Antibody design against a Nitrosopumilus output domain-containing protein

The target was a Nitrosopumilus output domain-containing protein, possibly one domain of it: MSESYDEYRELVAVAVEHALLVMGKLEFHKIQSVLHERYGITTANSLDNPEYLKNILRDYFGNSYQDILDTIYQVIDDKKDVKVIKDFLYVMGT

The starting binder was an antibody Fv, numbered sequentially along each chain: VH: EVQLQQSGGELAKPGASVKMSCKSSGYSYPLYIMHWAKQAAGAGLEWIGYILLLRGHTAYNAAFKGKATLAADKSSSTAYMAAAALTSEDSAVYYCARDINLSYLYWGQGTTLTVSS VL: DVLMTQAPLTLPVSLGDQASISCRSSQAVTVGGTLPFLEWYLQKPGQSPALLIYKGSERYSGVPDRFSGSGSGTDFTLKISRVEAEDLGVYYCFQDLHEPYTFGGGTKLEIK

Predicted complex (target, then binder):
Amino acid sequence: MSESYDEYRELVAVAVEHALLVMGKLEFHKIQSVLHERYGITTANSLDNPEYLKNILRDYFGNSYQDILDTIYQVIDDKKDVKVIKDFLYVMGT
Amino acid sequence: EVQLQQSGGELAKPGASVKMSCKSSGYSYPLYIMHWAKQAAGAGLEWIGYILLLRGHTAYNAAFKGKATLAADKSSSTAYMAAAALTSEDSAVYYCARDINLSYLYWGQGTTLTVSS
Amino acid sequence: DVLMTQAPLTLPVSLGDQASISCRSSQAVTVGGTLPFLEWYLQKPGQSPALLIYKGSERYSGVPDRFSGSGSGTDFTLKISRVEAEDLGVYYCFQDLHEPYTFGGGTKLEIK
Repeated sequence: MSESYDEYRELVAVAVEHALLVMGKLEFHKIQSVLHERYGITTANSLDNPEYLKNILRDYFGNSYQDILDTIYQVIDDKKDVKVIKDFLYVMGT
Repeated sequence: EVQLQQSGGELAKPGASVKMSCKSSGYSYPLYIMHWAKQAAGAGLEWIGYILLLRGHTAYNAAFKGKATLAADKSSSTAYMAAAALTSEDSAVYYCARDINLSYLYWGQGTTLTVSS
Repeated sequence: DVLMTQAPLTLPVSLGDQASISCRSSQAVTVGGTLPFLEWYLQKPGQSPALLIYKGSERYSGVPDRFSGSGSGTDFTLKISRVEAEDLGVYYCFQDLHEPYTFGGGTKLEIK
């Protein structure tokens, strides 16, 4: 459980970080700054904190939020049906 | 312990194409970002662009769009830069540089391109 | 594009002198108003650039403490408290926050 969970946490963090880097290095750093200031977390904690992450990304990116979400889906790929990842993606999508 | 090994120097004729490589080792973060820069003889440094090795996403300095093409082979941790329609103005040392923790660059040894007349 | 202006272009010194190199950006290179994405690189003759300072003021591991970086917003300074022969070469500032990323024009540190 804990080893598999850590692997999924890493995959989700990589997916979120990649999606933000596609938007730009400035955007990545601004999101990291807001996550830290408001919740004391980083993109590394993404799997555990989907509501916080969703709120910040929707607020910052507006209409571009779906582009970020699409990129996250692409990186996660065949793990999208894993229970903990599926729950994360459900929150991000609603 | 990041190590970068760039391919050897190139001598090309005007109008030709070149493809140079940059192999990275000693660091295995999956979000590899490889930058490229140009330094003509007696000149400063000019940023060309970067590639994210994970999925091949690129960003270019507009000055090099259409001249330079960045590519990557994630499985071998190798980045490539190709340049076409070469002129004497393309003669330079070309560096790859790995972005370390989104904080700074670690530079390769450079590849010298000489475009003869 | 963010223009990075270095001064001086050439800095002749005697060994043991203090040296000061400025870098001014045409727009702020900071996140949150306080975190700069500005680096200083030294390119020694015949070598590739090597990191000295990142995030405006952080010394890279193994860089002597005679090197210091300071500044904020758009104005940054690299200081060398006592120049040694191994410090000679061209110094570049670099911003990597706003695409396209840009270098300063370089400052050549040389012996009088």

The site was mostly helical. The heavy chain covered target Val14, Glu17, His18, Leu21, Val22, Gln74 and Val75 and reached toward Phe28, while the light chain met target Leu26, His29 and Lys30. Between them, target Lys25 formed salt bridges with heavy Asp99 and light Asp96. All structures and binding effects were computed with a model, not measured.

The first mutant was heavy Tyr50Met/Leu102Ser. The tyrosine had grazed target Leu21, and the leucine had rested against target Leu21, Lys25, Phe28 and His29. Predicted stability hardly moved, so the starting design remained the incumbent. The methionine found no steady partner, but the serine hydrogen-bonded to target His29, perhaps offsetting the lost packing.

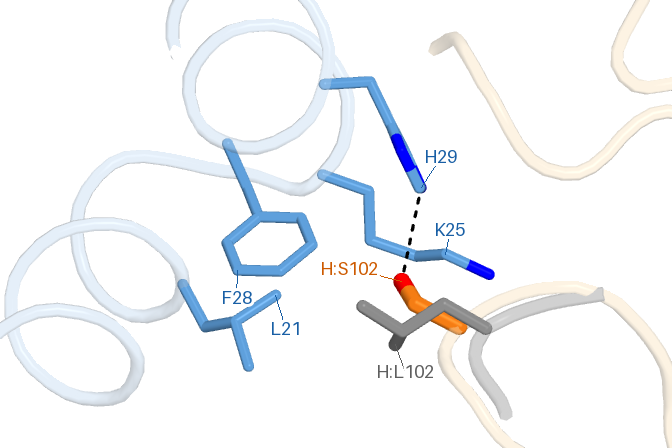
Heavy Leu102Ser, old side chain gray and new orange, with target Leu21, Lys25, Phe28 and His29 in blue. In every panel, a dashed line is a polar contact in that particular model; the text goes by what most predictions agree on, which may be fewer bonds.

Next came heavy Leu31Met/light Val31Trp. The leucine had touched target Val14, Glu17 and His18, and the valine target His29 and Lys30. The pair was predicted to destabilize the complex greatly. No reliable pose emerged, so crowding by tryptophan was only a guess.

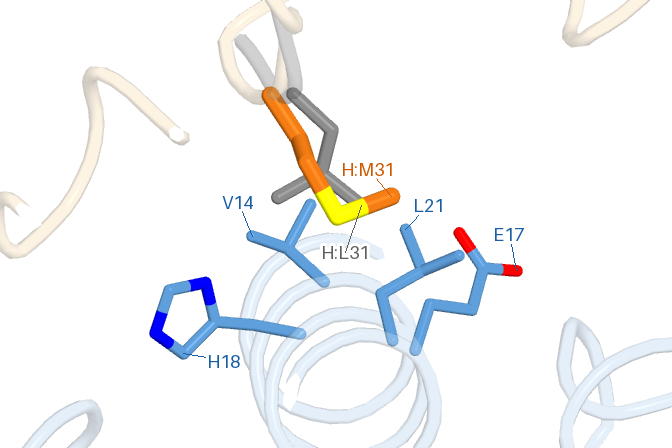
Heavy Leu31Met beside target Val14, Glu17, His18 and Leu21.

Heavy Leu54Ser/light Val31Tyr/light Asp96Ala replaced a leucine on target His18 and Val75, the same valine, and an aspartate paired with target Lys25. Severe destabilization was predicted. The antibody could not be placed confidently; losing the salt bridge was one plausible cause.

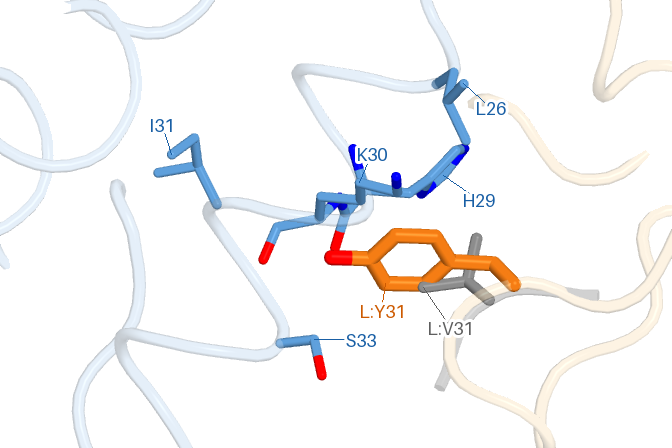
Light Val31Tyr laid onto the incumbent's pose, near target Leu26, His29 and Lys30.

In heavy Ile33Leu/heavy Leu52Ile/light His98Tyr, both old heavy residues had touched target Leu21, with heavy Leu52 also meeting target His18, while the light histidine had brushed target Leu26. This mutant was predicted to stabilize the complex and became the incumbent. Heavy Ile52 kept its predecessor's contacts, heavy Leu33 drew back, and the tyrosine settled against target Leu26. Covering that hydrophobic side chain may have helped, though no replacement was tested alone.

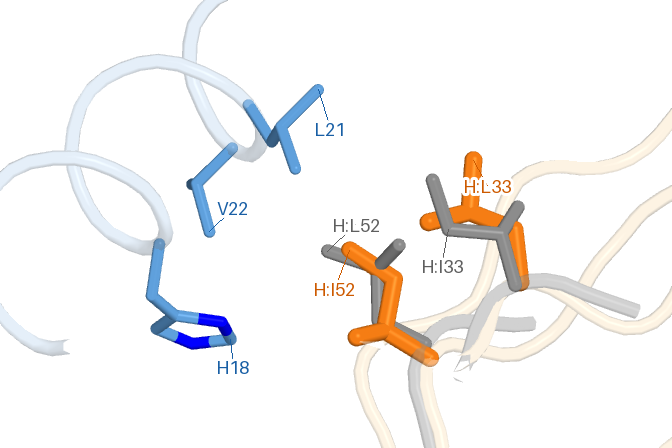
Heavy Ile33Leu/Leu52Ile with target His18, Leu21 and Val22.

Heavy Leu31Tyr/light Leu97Asn changed one leucine lying on target Glu17, His18 and Leu21 and another on target Leu26. The model predicted a far less stable complex. It gave no trustworthy pose, but added bulk or a polar amide beside target Leu26 could have been responsible.

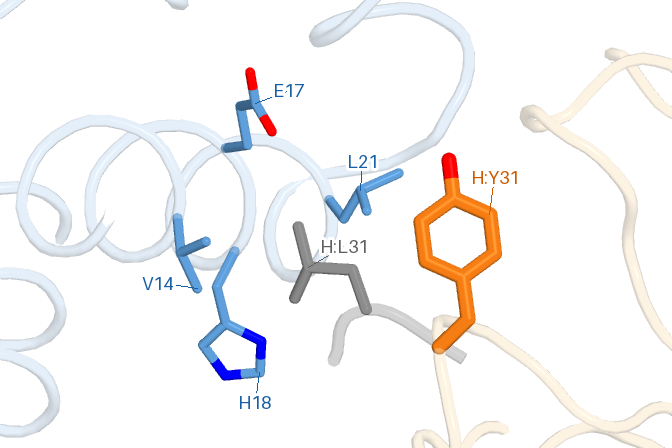
Heavy Leu31Tyr laid onto the incumbent's pose, near target Val14, Glu17, His18 and Leu21.

Heavy Leu54Tyr/heavy Arg55Tyr/light Leu97Met altered the leucine on target His18 and Val75, an arginine touching target His18 and hydrogen-bonded to Gln74, and the leucine on target Leu26. These replacements were predicted to destabilize the complex sharply. Heavy Tyr55 reached target Val14, His18 and Val75, and the methionine kept target Leu26, but heavy Tyr54 disengaged. Heavy Leu102 and light Val31 also lost target His29, suggesting that the interface had shifted.

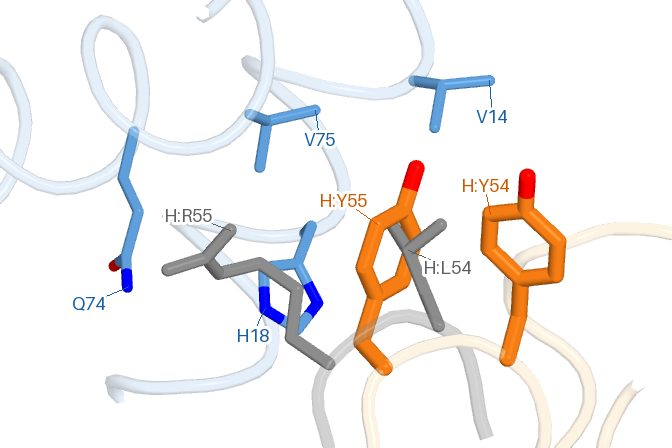
Heavy Leu54Tyr/Arg55Tyr with target Val14, His18, Gln74 and Val75.

Light Pro36Asn replaced a residue with no lasting target contact. Predicted stability was about the same, and the incumbent stayed. The asparagine also stood clear of the target, which probably explained the indifference.

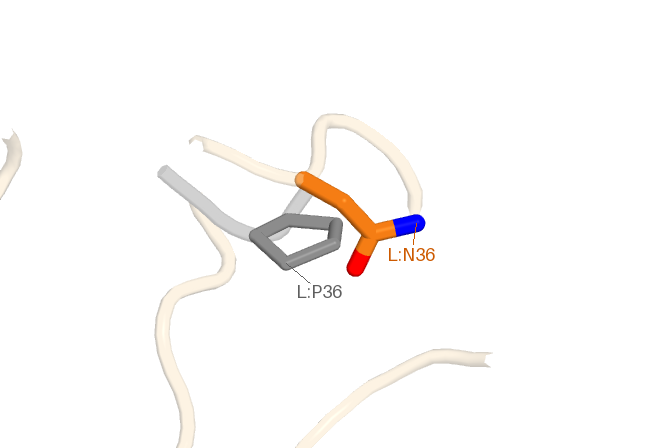
Light Pro36Asn, with no target residue close enough to draw.

Heavy Tyr32Ile/Leu53Phe likewise changed residues without steady target contacts. The pair was predicted to stabilize the complex and was carried forward. Neither newcomer engaged the target, so contacts did not explain the gain; an effect on loop shape was possible.

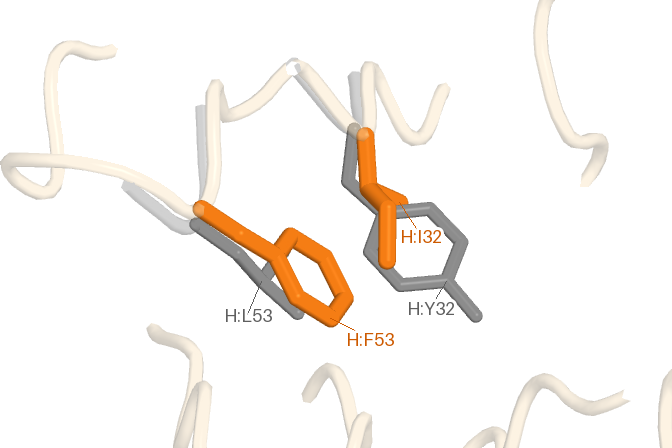
Heavy Tyr32Ile/Leu53Phe, with no target residue close enough to draw.

Heavy Ile52His/light Asp96Asn/light Tyr101Pro replaced the isoleucine on target His18 and Leu21, along with an acid and a ring that both met target Lys25. A large destabilization was predicted. Without a dependable structure the cause stayed open, although stripping charge and packing from around the lysine seemed costly.

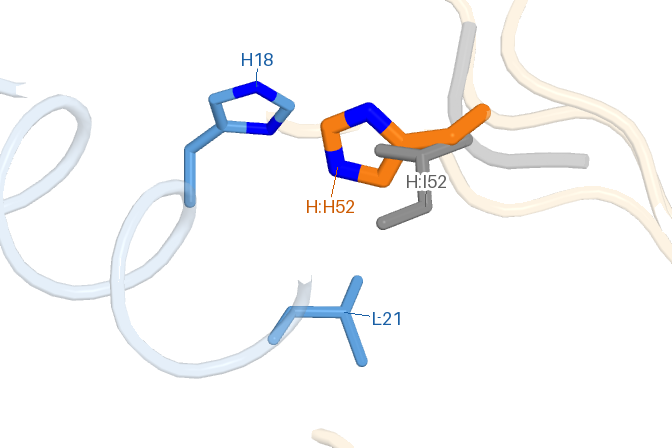
Heavy Ile52His beside target His18 and Leu21.

Light Tyr101Phe changed only that ring against target Lys25. It was predicted to stabilize the complex, giving a new incumbent. Phenylalanine kept the contact, suggesting that the ring was the useful part and that the hydroxyl was unhelpful there.

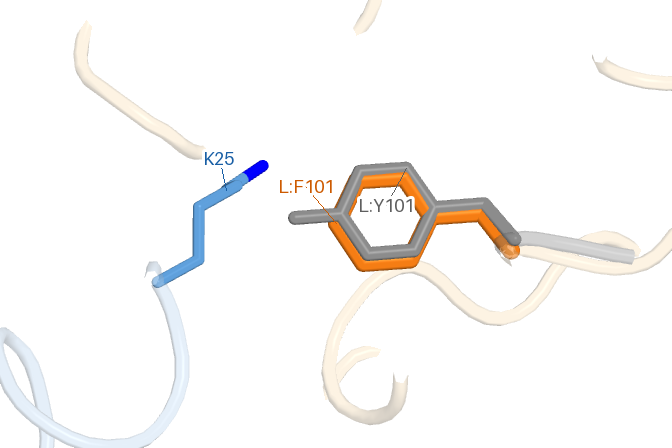
Light Tyr101Phe beside target Lys25.

Light Val31Leu lengthened the side chain touching target His29 and Lys30. The prediction was a destabilized complex. Leucine retained both partners, but light Leu97 lost target His29, so the extra carbon may have disturbed neighboring packing.

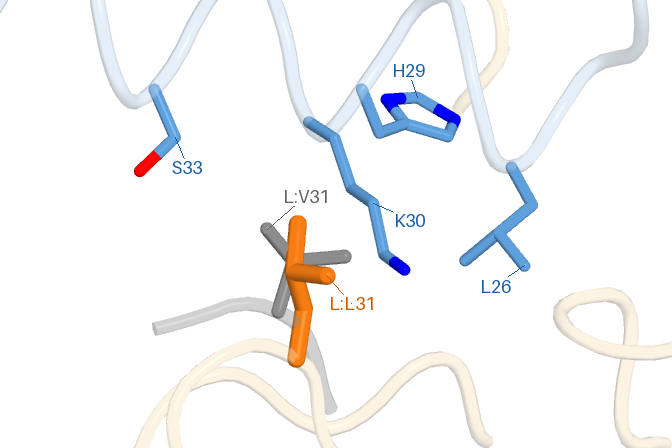
Light Val31Leu with target Leu26, His29, Lys30 and Ser33.

Heavy Arg55Leu removed the arginine that lay against target His18 and Gln74 and hydrogen-bonded to the latter. Computed stability was essentially unchanged, and the incumbent held. Leucine touched the same residues without the hydrogen bond, implying that packing was enough.

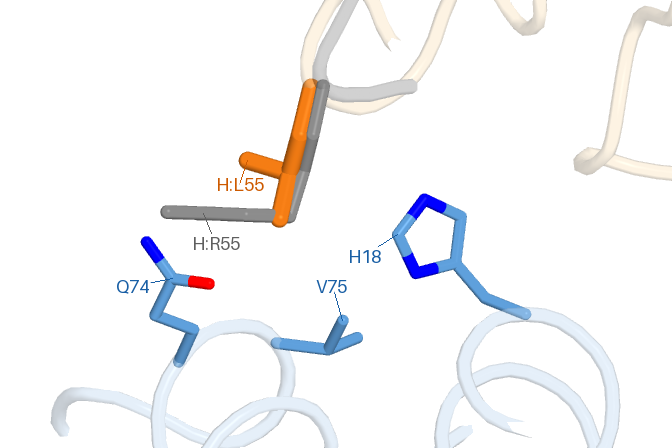
Heavy Arg55Leu with target His18, Gln74 and Val75.

In heavy Ile52Gly/heavy Leu102Val/light Asp96Tyr, the isoleucine had covered target His18 and Leu21, the leucine had met target Leu21, Lys25 and Phe28, and the aspartate had paired with that lysine. This mutant was predicted to destabilize the complex severely. Its pose was uncertain, but it plausibly sacrificed both hydrophobic bulk and charge pairing.

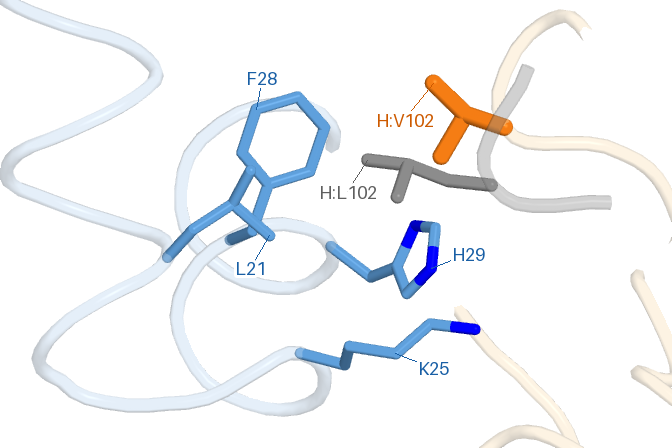
Heavy Leu102Val laid onto the incumbent's pose, near target Leu21, Lys25, Phe28 and His29.

Heavy Tyr29Gln/light Val31Thr exchanged a tyrosine hydrogen-bonded to target Glu17 and the valine on target His29 and Lys30. The predicted effect was roughly neutral, and neither replacement was kept. Glutamine lost the bond, threonine preserved valine's contacts, and heavy Tyr50 gained contact with target Lys25. Threonine probably fitted because its shape resembles valine's.

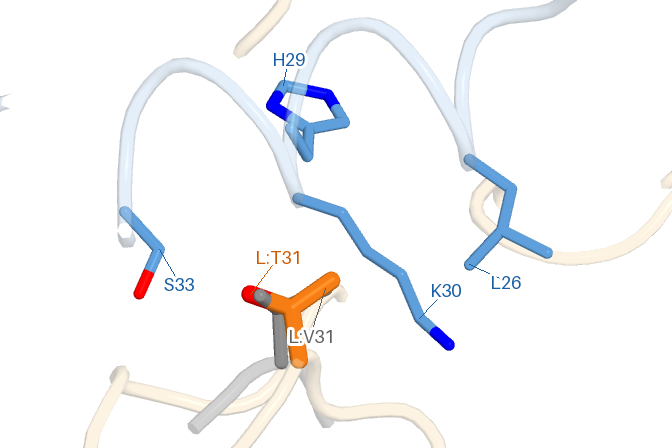
Light Val31Thr with target Leu26, His29, Lys30 and Ser33.

Light Phe37Arg/Tyr98Lys replaced rings resting on target His29 and Leu26, respectively. Strong destabilization was predicted. The arginine touched and hydrogen-bonded to target His29 but sat near the positive charge of target Lys25, which lost contact with heavy Leu102. The new lysine found no steady partner. Repulsion and lost packing may both have contributed.

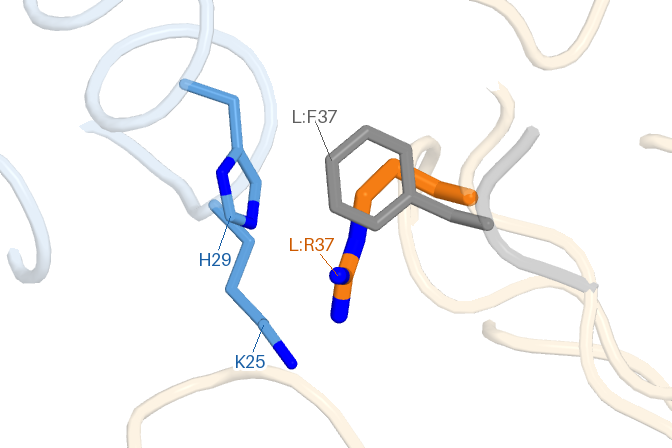
Light Phe37Arg beside target Lys25 and His29.

Heavy Leu54Ser/His57Val changed the leucine on target His18 and Val75 and a histidine on target Val22. Together they were predicted to destabilize the complex greatly. No convincing pose was found. Both mutants containing heavy Ser54 fared badly, hinting at a need for hydrophobic contact there, but neither isolated it.

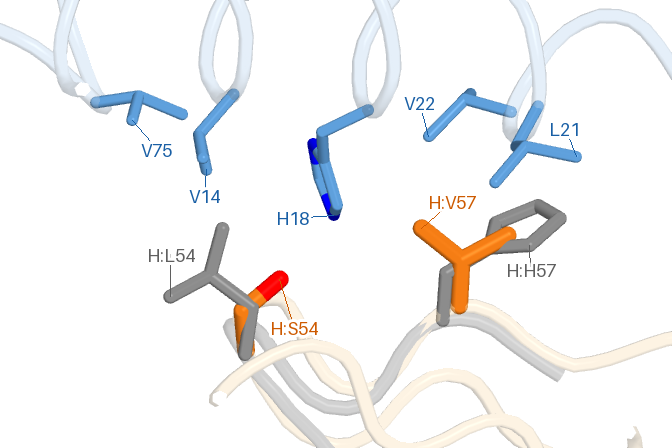
Heavy Leu54Ser/His57Val laid onto the incumbent's pose, near target His18, Val22 and Val75.

The best design combined heavy Tyr32Ile/Ile33Leu/Leu52Ile/Leu53Phe with light His98Tyr/Tyr101Phe. Its interface was modelled confidently, and its complex was predicted to be far more stable than the starting one.

Its sequence was: VH: EVQLQQSGGELAKPGASVKMSCKSSGYSYPLILMHWAKQAAGAGLEWIGYIIFLRGHTAYNAAFKGKATLAADKSSSTAYMAAAALTSEDSAVYYCARDINLSYLYWGQGTTLTVSS VL: DVLMTQAPLTLPVSLGDQASISCRSSQAVTVGGTLPFLEWYLQKPGQSPALLIYKGSERYSGVPDRFSGSGSGTDFTLKISRVEAEDLGVYYCFQDLYEPFTFGGGTKLEIK

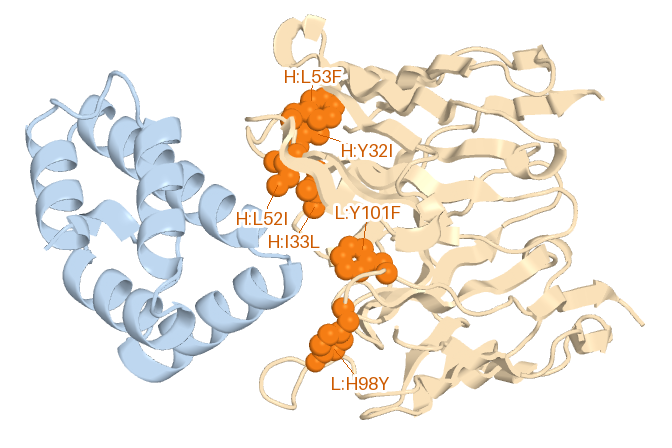
The final complex, target pale blue and antibody pale orange, with side chains that differ from the start as orange spheres.

What, then, did this target want? The predictions favored surrounding target Lys25 with acids at heavy 99 and light 96 and a ring at light 101, preferably phenylalanine. They favored aliphatic side chains at heavy 31, 52 and 54 around target His18, and leucine and tyrosine at light 97 and 98 over target Leu26. Near target His29, they favored keeping light Phe37 and a small branched residue at light 31. Most of these preferences were inferred from combined replacements, and heavy Asp99 was never varied.

There was more freedom at heavy 29, 50, 55 and 102 and light 36, while isoleucine and phenylalanine at heavy 32 and 53 were favored as a pair without steady target contact. The predictions argued against enlarging light 31, and against combinations that removed the light 96 acid, brought positive charge near target Lys25, or traded the leucines at heavy 54 and light 97 for small polar residues.